The surface this nanobody covers on dephospho-CoA kinase from Verrucomicrobiota consists of helical segments and an adjoining loop, with strands along one edge. It mixes charged side chains with aromatic and aliphatic ones.

Target sequence: MRLGLTGGIGCGKSTVVQVFREAGWRALETDRIVADLLDHDESVRSTLRARWPEVISSEGGLDRKKVAVRVFADEVELRWLEALLHPRVRQEWSDQIDADPQAEWLVEIPLLFEKRLETHFDLTVCVSSSYEIILRRMEGRGYSKSETEQRMCRQMPLADKMSRADHVIFNAGSIEFLKQQTTCLIQQLRQSPTKSD

Starting nanobody: EVQLVESGGGLVQAGGSLRLSCVASGINVSNAFLAWYRQPPGNERDWVATIGKIKPLYADSVKGRFTVSRDNAKNTLYLQMNSLEPEDTATYYCWDDWRQIWGQGTLVTVSS

Folding the sequences together gives this model.
Amino acid sequence: MRLGLTGGIGCGKSTVVQVFREAGWRALETDRIVADLLDHDESVRSTLRARWPEVISSEGGLDRKKVAVRVFADEVELRWLEALLHPRVRQEWSDQIDADPQAEWLVEIPLLFEKRLETHFDLTVCVSSSYEIILRRMEGRGYSKSETEQRMCRQMPLADKMSRADHVIFNAGSIEFLKQQTTCLIQQLRQSPTKSD
Amino acid sequence: EVQLVESGGGLVQAGGSLRLSCVASGINVSNAFLAWYRQPPGNERDWVATIGKIKPLYADSVKGRFTVSRDNAKNTLYLQMNSLEPEDTATYYCWDDWRQIWGQGTLVTVSS
């Protein structure tokens, strides 16, 4: 079984991913794939050096803060970086699933529906929360209300993600309850033998 | 060298059917993230249909009338268009999202 996981910023996606992993699912987080590409992929690093020489240090290390500054201020540069990274990220999780197609897979993709990537998954899950809880969680991570709202605007509205997903996990503020909901969903998926494997 | 070549466009009367083909080279359609877009005269390109590894997805305006499929042996993506309406008049493009490559386009004209 192949699940696509999405949700709003600050909704608790990482907690949901961890519960799936503890239940034996193979889980991929696209942000980790991006980080690995930026740190280790020679083609990506060479391309970045050519366009933004300042983001590569004299020691060859990538300064992720300088990358973030470049793309935060300029939508053209953000789209350029996305065009460089997104195809490689998609190829990576697709290749891993194809190498072990009988495993239980979870792929966390922030732009799952925006990029129509649900076409690659059997089912989709959205982790949701209230606006007030999101603001509180993001404040705890050091983000202002304005910074949080700007990040929210770069994704489709959370309500639209919820309506498109096959399952919704709602984070009411309790980590324990979020874990319990996730555990219940995993049990339901394993008790629903609609797949012929 | 990756290339996408569309064909099968033409003039058709409203209510008619047409099948578009997109022949790929330099890639395998079985391992690609392919889509159909269309550009009505004087307008922007609009998404029509996407095919992934598991299931297709369609724009609301074509759902139930259009079917996207692929033939791995011929390395070809298809768009079967039924119950055509004058609003379906456009140049239709094949798109590979992973490689960011467009085809040349094929013109479909639906007369009333």

All structures and binding effects here come from calculation, not experiment. Residues are numbered sequentially along each chain, without an antibody numbering scheme. Mutations are always in the binder, and each mutant is built on and compared with the incumbent, the best design so far.

The first mutant combines F33R, K53R and I54V. In CDR1, Phe33 rests on target Leu117 and His120. In CDR2, Lys53 pairs with target Asp98 and contacts His120, while Ile54 lies against target Arg2, His120 and Phe121 and shares a backbone hydrogen bond with Thr119. Against the incumbent, this variant loses heavily on predicted affinity, and no reliable pose emerges. Putting a charge in place of a packed ring is one plausible cause.

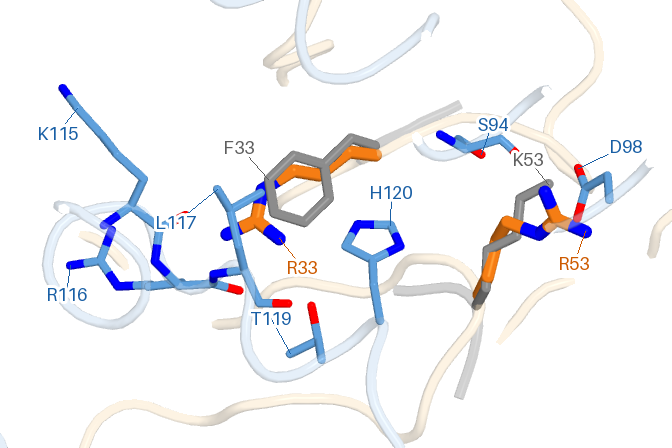
F33R and K53R overlaid on the earlier pose near target Asp98, Leu117 and His120, with old side chains gray, new ones orange and target residues blue. Each close-up shows one of several predicted models, with close polar atoms joined by dashes; some don't hold up in repeat predictions, and the text doesn't count them.

Next come P56A, L57E and D97Y. Binder Pro56 grazes target Thr119, Leu57 leans on target Arg116, and Asp97 in CDR3 forms a salt bridge with target Arg90. Together the mutations produce much looser predicted binding, with no dependable placement. Tyrosine cannot supply aspartate's charge, which may account for part of the loss.

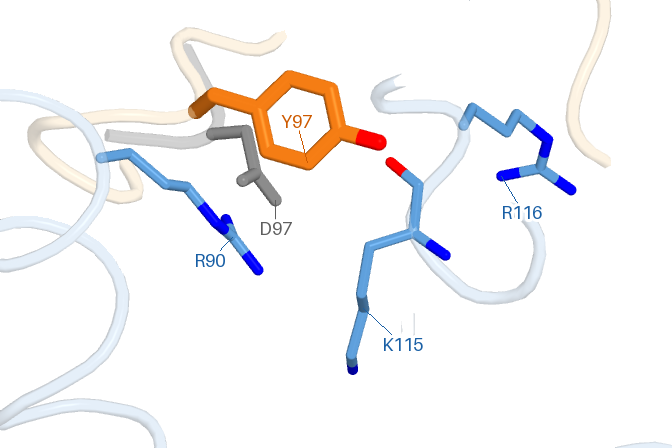
D97Y overlaid on the earlier pose, with target Arg90, Lys115 and Arg116.

N31F and P56F alter two peripheral positions: Asn31 skims target Gln91 and Asp98, and Pro56 skims Thr119. The resulting sequence is predicted to bind more loosely. Neither ring finds real packing. Binder Leu57 trades target Arg116 for Glu118, Thr50 meets target Thr119, and Lys53 approaches the like-charged target Arg2, suggesting that CDR2 shifts unfavorably.

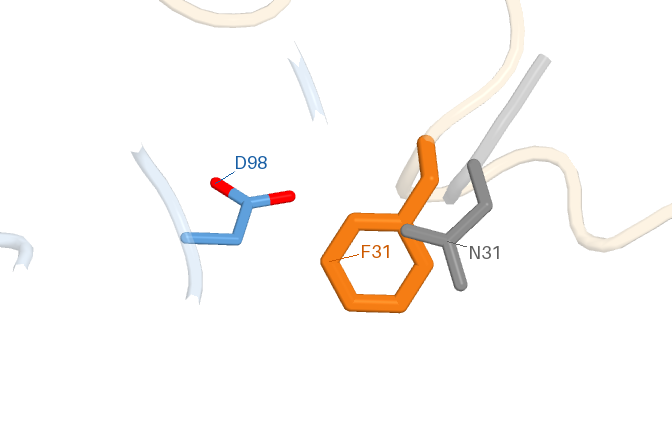
N31F beside target Asp98.

G52A adds a methyl group where Gly52 lightly touches target Thr119 and His120, and D97E lengthens the acid paired with target Arg90. The variant falls far behind the incumbent on computed affinity and has no trustworthy pose. Both changes look conservative, but there may be little room at 52, or the salt bridge may need aspartate's shorter reach.

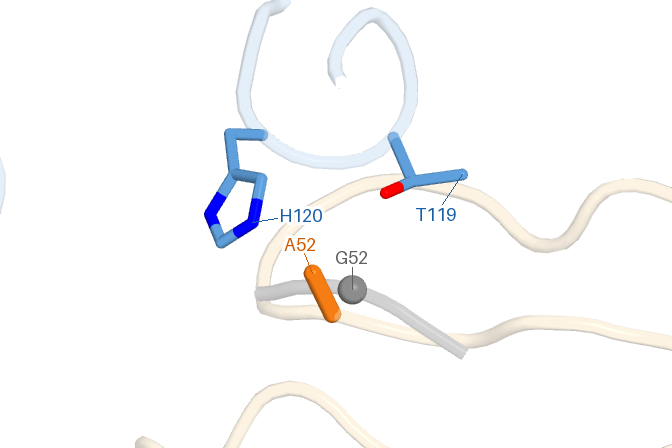
G52A beside target Thr119 and His120.

N31F returns with F33W, enlarging both the residue near target Gln91 and Asp98 and the ring on target Leu117 and His120. The pair produces much weaker modelled binding and no settled complex. N31F was compatible with a pose earlier, so suspicion falls on the bulkier tryptophan, though it is not tested alone.

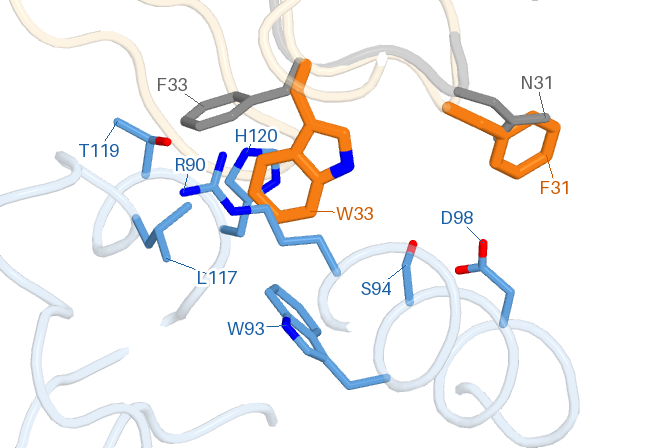
F33W and N31F with target Arg90, Trp93, Asp98, Leu117 and His120.

I54T changes the side chain against target Arg2, His120 and Phe121, while Q100L changes one that brushes target Ala83. This sequence is expected to bind far more loosely, and its position is uncertain. Threonine is smaller and more polar than isoleucine, so it may cover the target's rings poorly.

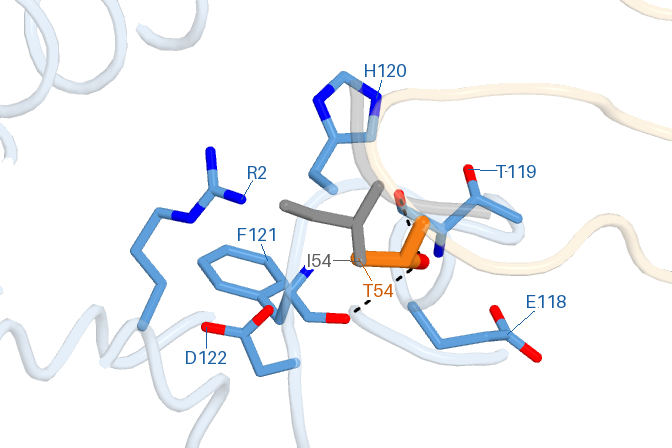
I54T with target Arg2, His120 and Phe121.

K55R is paired with W98M. Lys55 lies along target Thr119, sharing a backbone hydrogen bond with it, and also bonds to the Phe121 backbone. Binder Trp98 spreads over target Pro87, Arg90, Gln91 and Ser94. The variant wins on predicted affinity and becomes the incumbent, carrying both mutations forward. Arg55 keeps the Thr119 contacts, bonds to the target's Glu118 backbone and forms a salt bridge with Asp166, despite nearby Lys195. Met98 retains only the packing on Gln91. The reach and hydrogen-bonding capacity of arginine offer the likelier explanation, although the two effects are not separated.

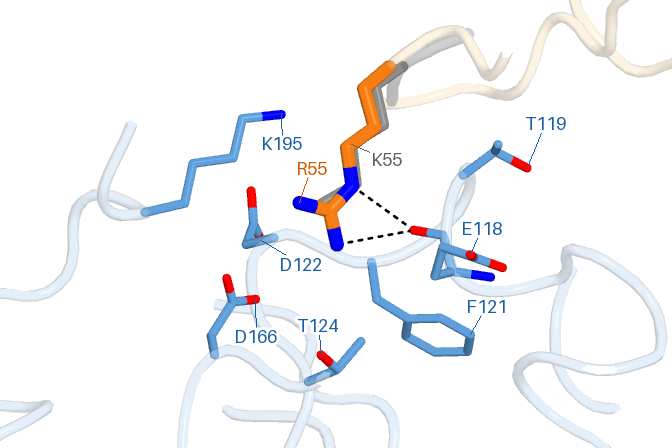
K55R with target Glu118, Thr119, Phe121, Asp166 and Lys195.

The next mutant carries G52F, I54V and D97N. Gly52 sits by target Thr119 and His120, Ile54 against His120 and Phe121, and Asp97 opposite Arg90. These mutations produce far looser predicted binding, without a credible pose. Crowding at 52, reduced packing at 54 and the missing charge at 97 could each contribute.

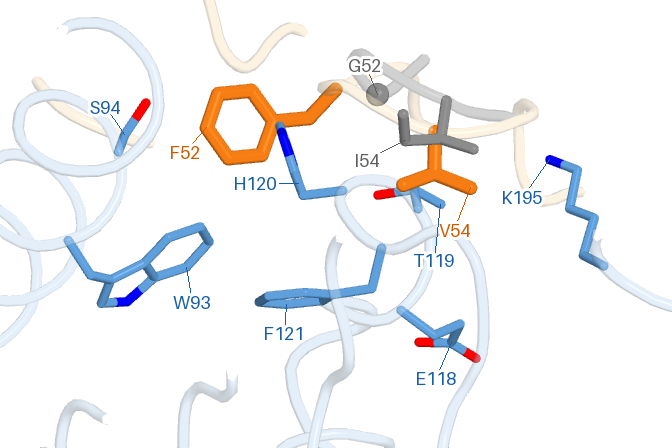
I54V and G52F overlaid on the earlier pose near target Thr119, His120 and Phe121.

F33Q and G52H replace the ring, which in this incumbent touches target Arg90, Trp93, Leu117 and His120, and the glycine beside Thr119 and His120. The sequence is computed to bind much more loosely. Gln33 hydrogen-bonds to target Thr119, His120 and the backbone of Lys115 and Arg116, and His52 packs on Thr119 and His120, bonding to the latter. However, binder Lys53 and Arg55 lose their backbone bonds to Thr119. New polar contacts apparently cannot repay the loss of ring packing and backbone pairing.

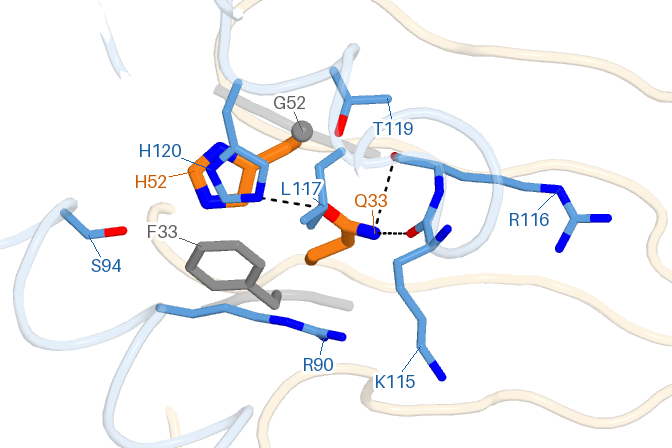
F33Q and G52H with target Arg116, Leu117, Thr119 and His120.

F33G, R55L and D97E alter the ring beside target Trp93, the arginine paired with target Asp166, and the acid paired with target Arg90. The variant loses by a wide margin on predicted affinity, and its docking is unresolved. Glycine offers no side chain and leucine cannot form a salt bridge, so several anchors probably fail together.

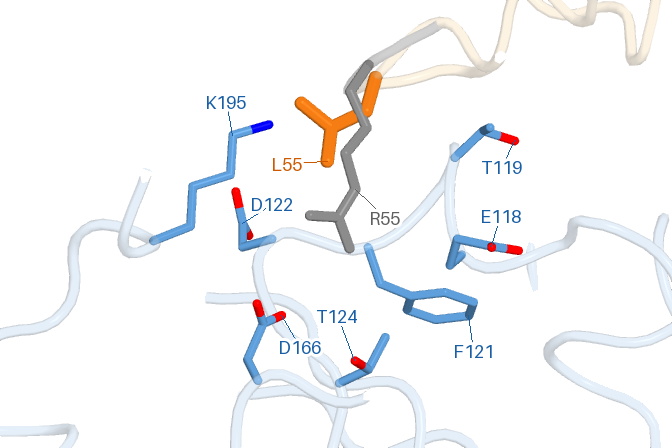
R55L overlaid on the earlier pose, with target Glu118, Thr119 and Asp166.

F33I and L57W swap the ring near target Trp93 and His120 for a branched chain, and the leucine on target Arg116 for a large ring. They produce much looser computed binding and no reliable pose. Both sites stay hydrophobic, which suggests that shape matters at one or both.

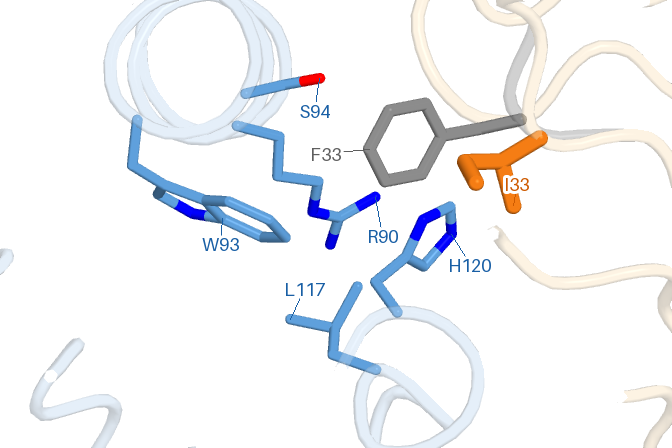
F33I overlaid on the earlier pose, with target Arg90, Trp93, Leu117 and His120.

Now N31K, K53R and P56V are combined. Asn31 has no lasting contact, Lys53 pairs with target Asp98 and the Thr119 backbone, and Pro56 grazes Thr119. This sequence is predicted to bind more tightly, and all three mutations pass into the new incumbent. Lys31 and Arg53 both form salt bridges with target Asp98. Arg53 also bonds to target Ser94 and, through its backbone, to Thr119 and His120, though it lies near Arg2. Val56 makes no stable contact, while binder Thr50 gains packing on target Arg116, and Arg55 and Leu57 on Glu118. Better charge pairing around Asp98 is a likely reason. The presence of K53R here also suggests that the first mutant suffered from its other mutations.

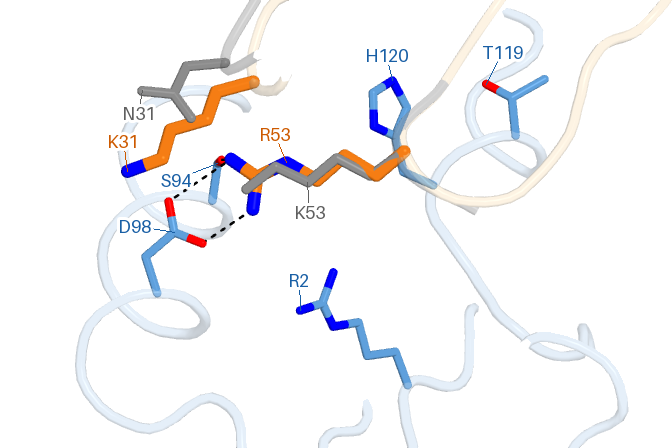
K53R and N31K with target Arg2, Ser94, Asp98 and His120.

F33L and L57T shrink the ring among target Arg90, Trp93, Leu117 and His120 and the leucine across target Arg116, Glu118 and Thr119. The variant trails the incumbent badly on modelled affinity. Leu33 reaches only His120, Thr57 lets go of Arg116, and binder Arg55 stops packing against Glu118. The smaller side chains seem to leave too much surface uncovered.

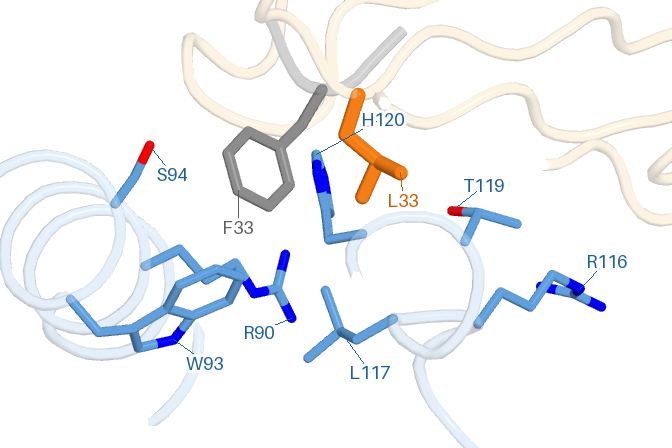
F33L with target Arg90, Trp93, Leu117 and His120.

R53K and R55D replace the arginines paired with target Asp98 and Asp166, respectively. They produce far weaker predicted binding, with no convincing pose. Lysine served at 53 in earlier incumbents, so the stronger suspect is Asp55, which would bring a negative charge toward the target's Asp166 and backbone carbonyls.

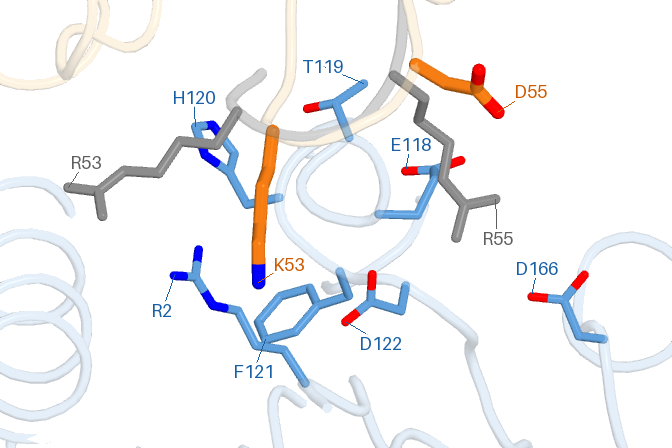
R55D and R53K overlaid on the earlier pose, with target Arg2, Glu118, Asp122 and Asp166.

F33V, G52S and I54L all border target His120: Phe33 packs against it, Gly52 skims it, and Ile54 spans it along with target Phe121 and Asp122. The sequence is expected to bind much more loosely, and cannot be placed with confidence. Reshaping three neighbors of the histidine may spoil a close fit.

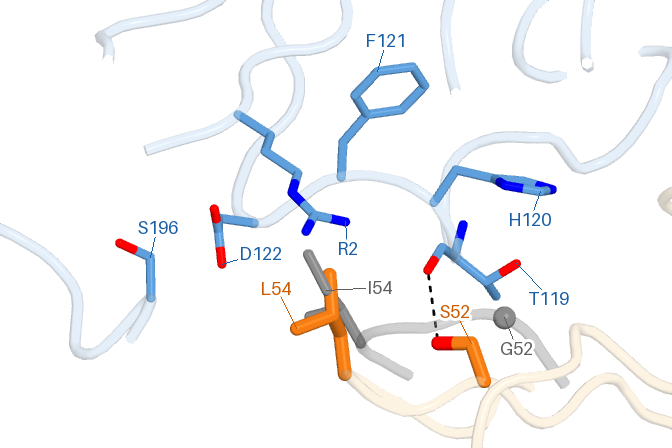
I54L and G52S with target Thr119, His120, Phe121 and Asp122.

A32G and R99N change residues that only brush the target, Ala32 at His120 and Arg99 at Gln91. The variant beats the incumbent on predicted affinity and replaces it, keeping both mutations. Gly32 still just grazes His120, and Asn99 has no persistent partner, so the contacts do not explain the gain.

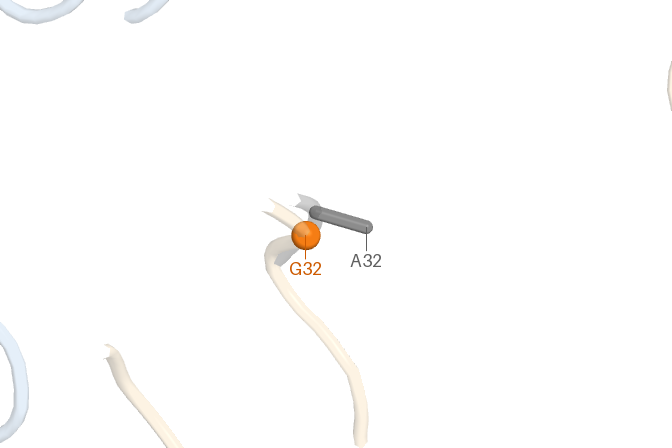
A32G, with no target residue close enough to be drawn.

F33E and I54V change the ring among target Arg90, Trp93, Leu117 and His120 and the isoleucine on target His120, Phe121 and Asp122. They produce much looser predicted binding. Val54 keeps isoleucine's contacts, while Glu33 forms a salt bridge with Arg90 but packs only on His120. Binder Arg53 gains packing on His120, and Met98 loses its contact with target Pro87. The new charge pair appears to be a poor substitute for the ring.

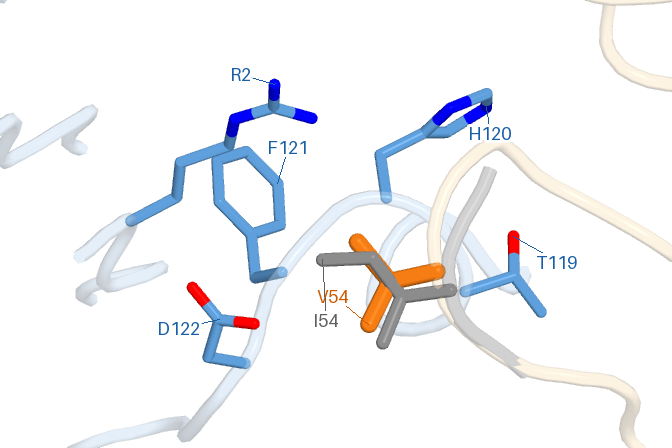
I54V with target Thr119, His120, Phe121 and Asp122.

T50Y and G52D enlarge Thr50, which rests on target Arg116, and Gly52, beside target Thr119 and His120. This sequence is computed to bind far more loosely and yields no dependable pose. Added bulk may keep CDR2 from lying against the target's loop.

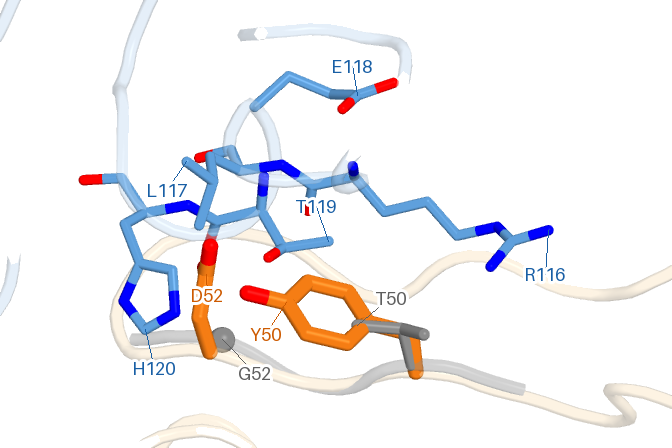
T50Y and G52D overlaid on the earlier pose, with target Arg116, Thr119 and His120.

The best design overall carries N31K, A32G, K53R, K55R, P56V, W98M and R99N. It is predicted to bind far more tightly than the start, through a confidently modelled interface.

Final nanobody: EVQLVESGGGLVQAGGSLRLSCVASGINVSKGFLAWYRQPPGNERDWVATIGRIRVLYADSVKGRFTVSRDNAKNTLYLQMNSLEPEDTATYYCWDDMNQIWGQGTLVTVSS

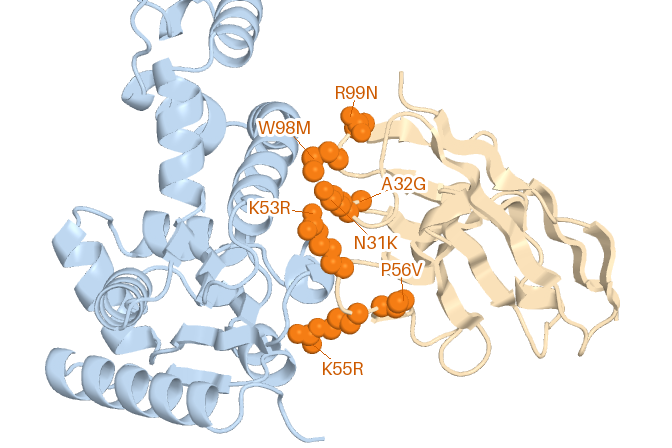
The final complex, with the target pale blue, the binder pale orange and side chains that differ from the start as orange spheres.

The predictions favor a binder whose CDR2 backbone, at positions 53 to 55, hydrogen-bonds to target Thr119, with close packing around target His120. That means phenylalanine at 33, against target Arg90, Trp93, Leu117 and His120, glycine at 52, and isoleucine at 54, against target His120, Phe121 and Asp122. Binder Trp47, Thr50 and Leu57 cover target Arg116, and Met98 lies on target Pro87, Arg90 and Gln91.

Around this core, the models favor complementary charges: Lys31 and Arg53 toward target Asp98, Arg55 toward target Asp166 and the loop's backbone, and Asp97 toward target Arg90. Binder positions 32, 56 and 99 make little contact and tolerate some change. The predictions argue against replacing Phe33, Ile54, Leu57 or Asp97, adding any side chain at 52, or removing the positive charge at 55, even when the replacement offers new polar contacts. Because every mutant changes several residues, these preferences are inferred from recurring patterns rather than from isolated mutations.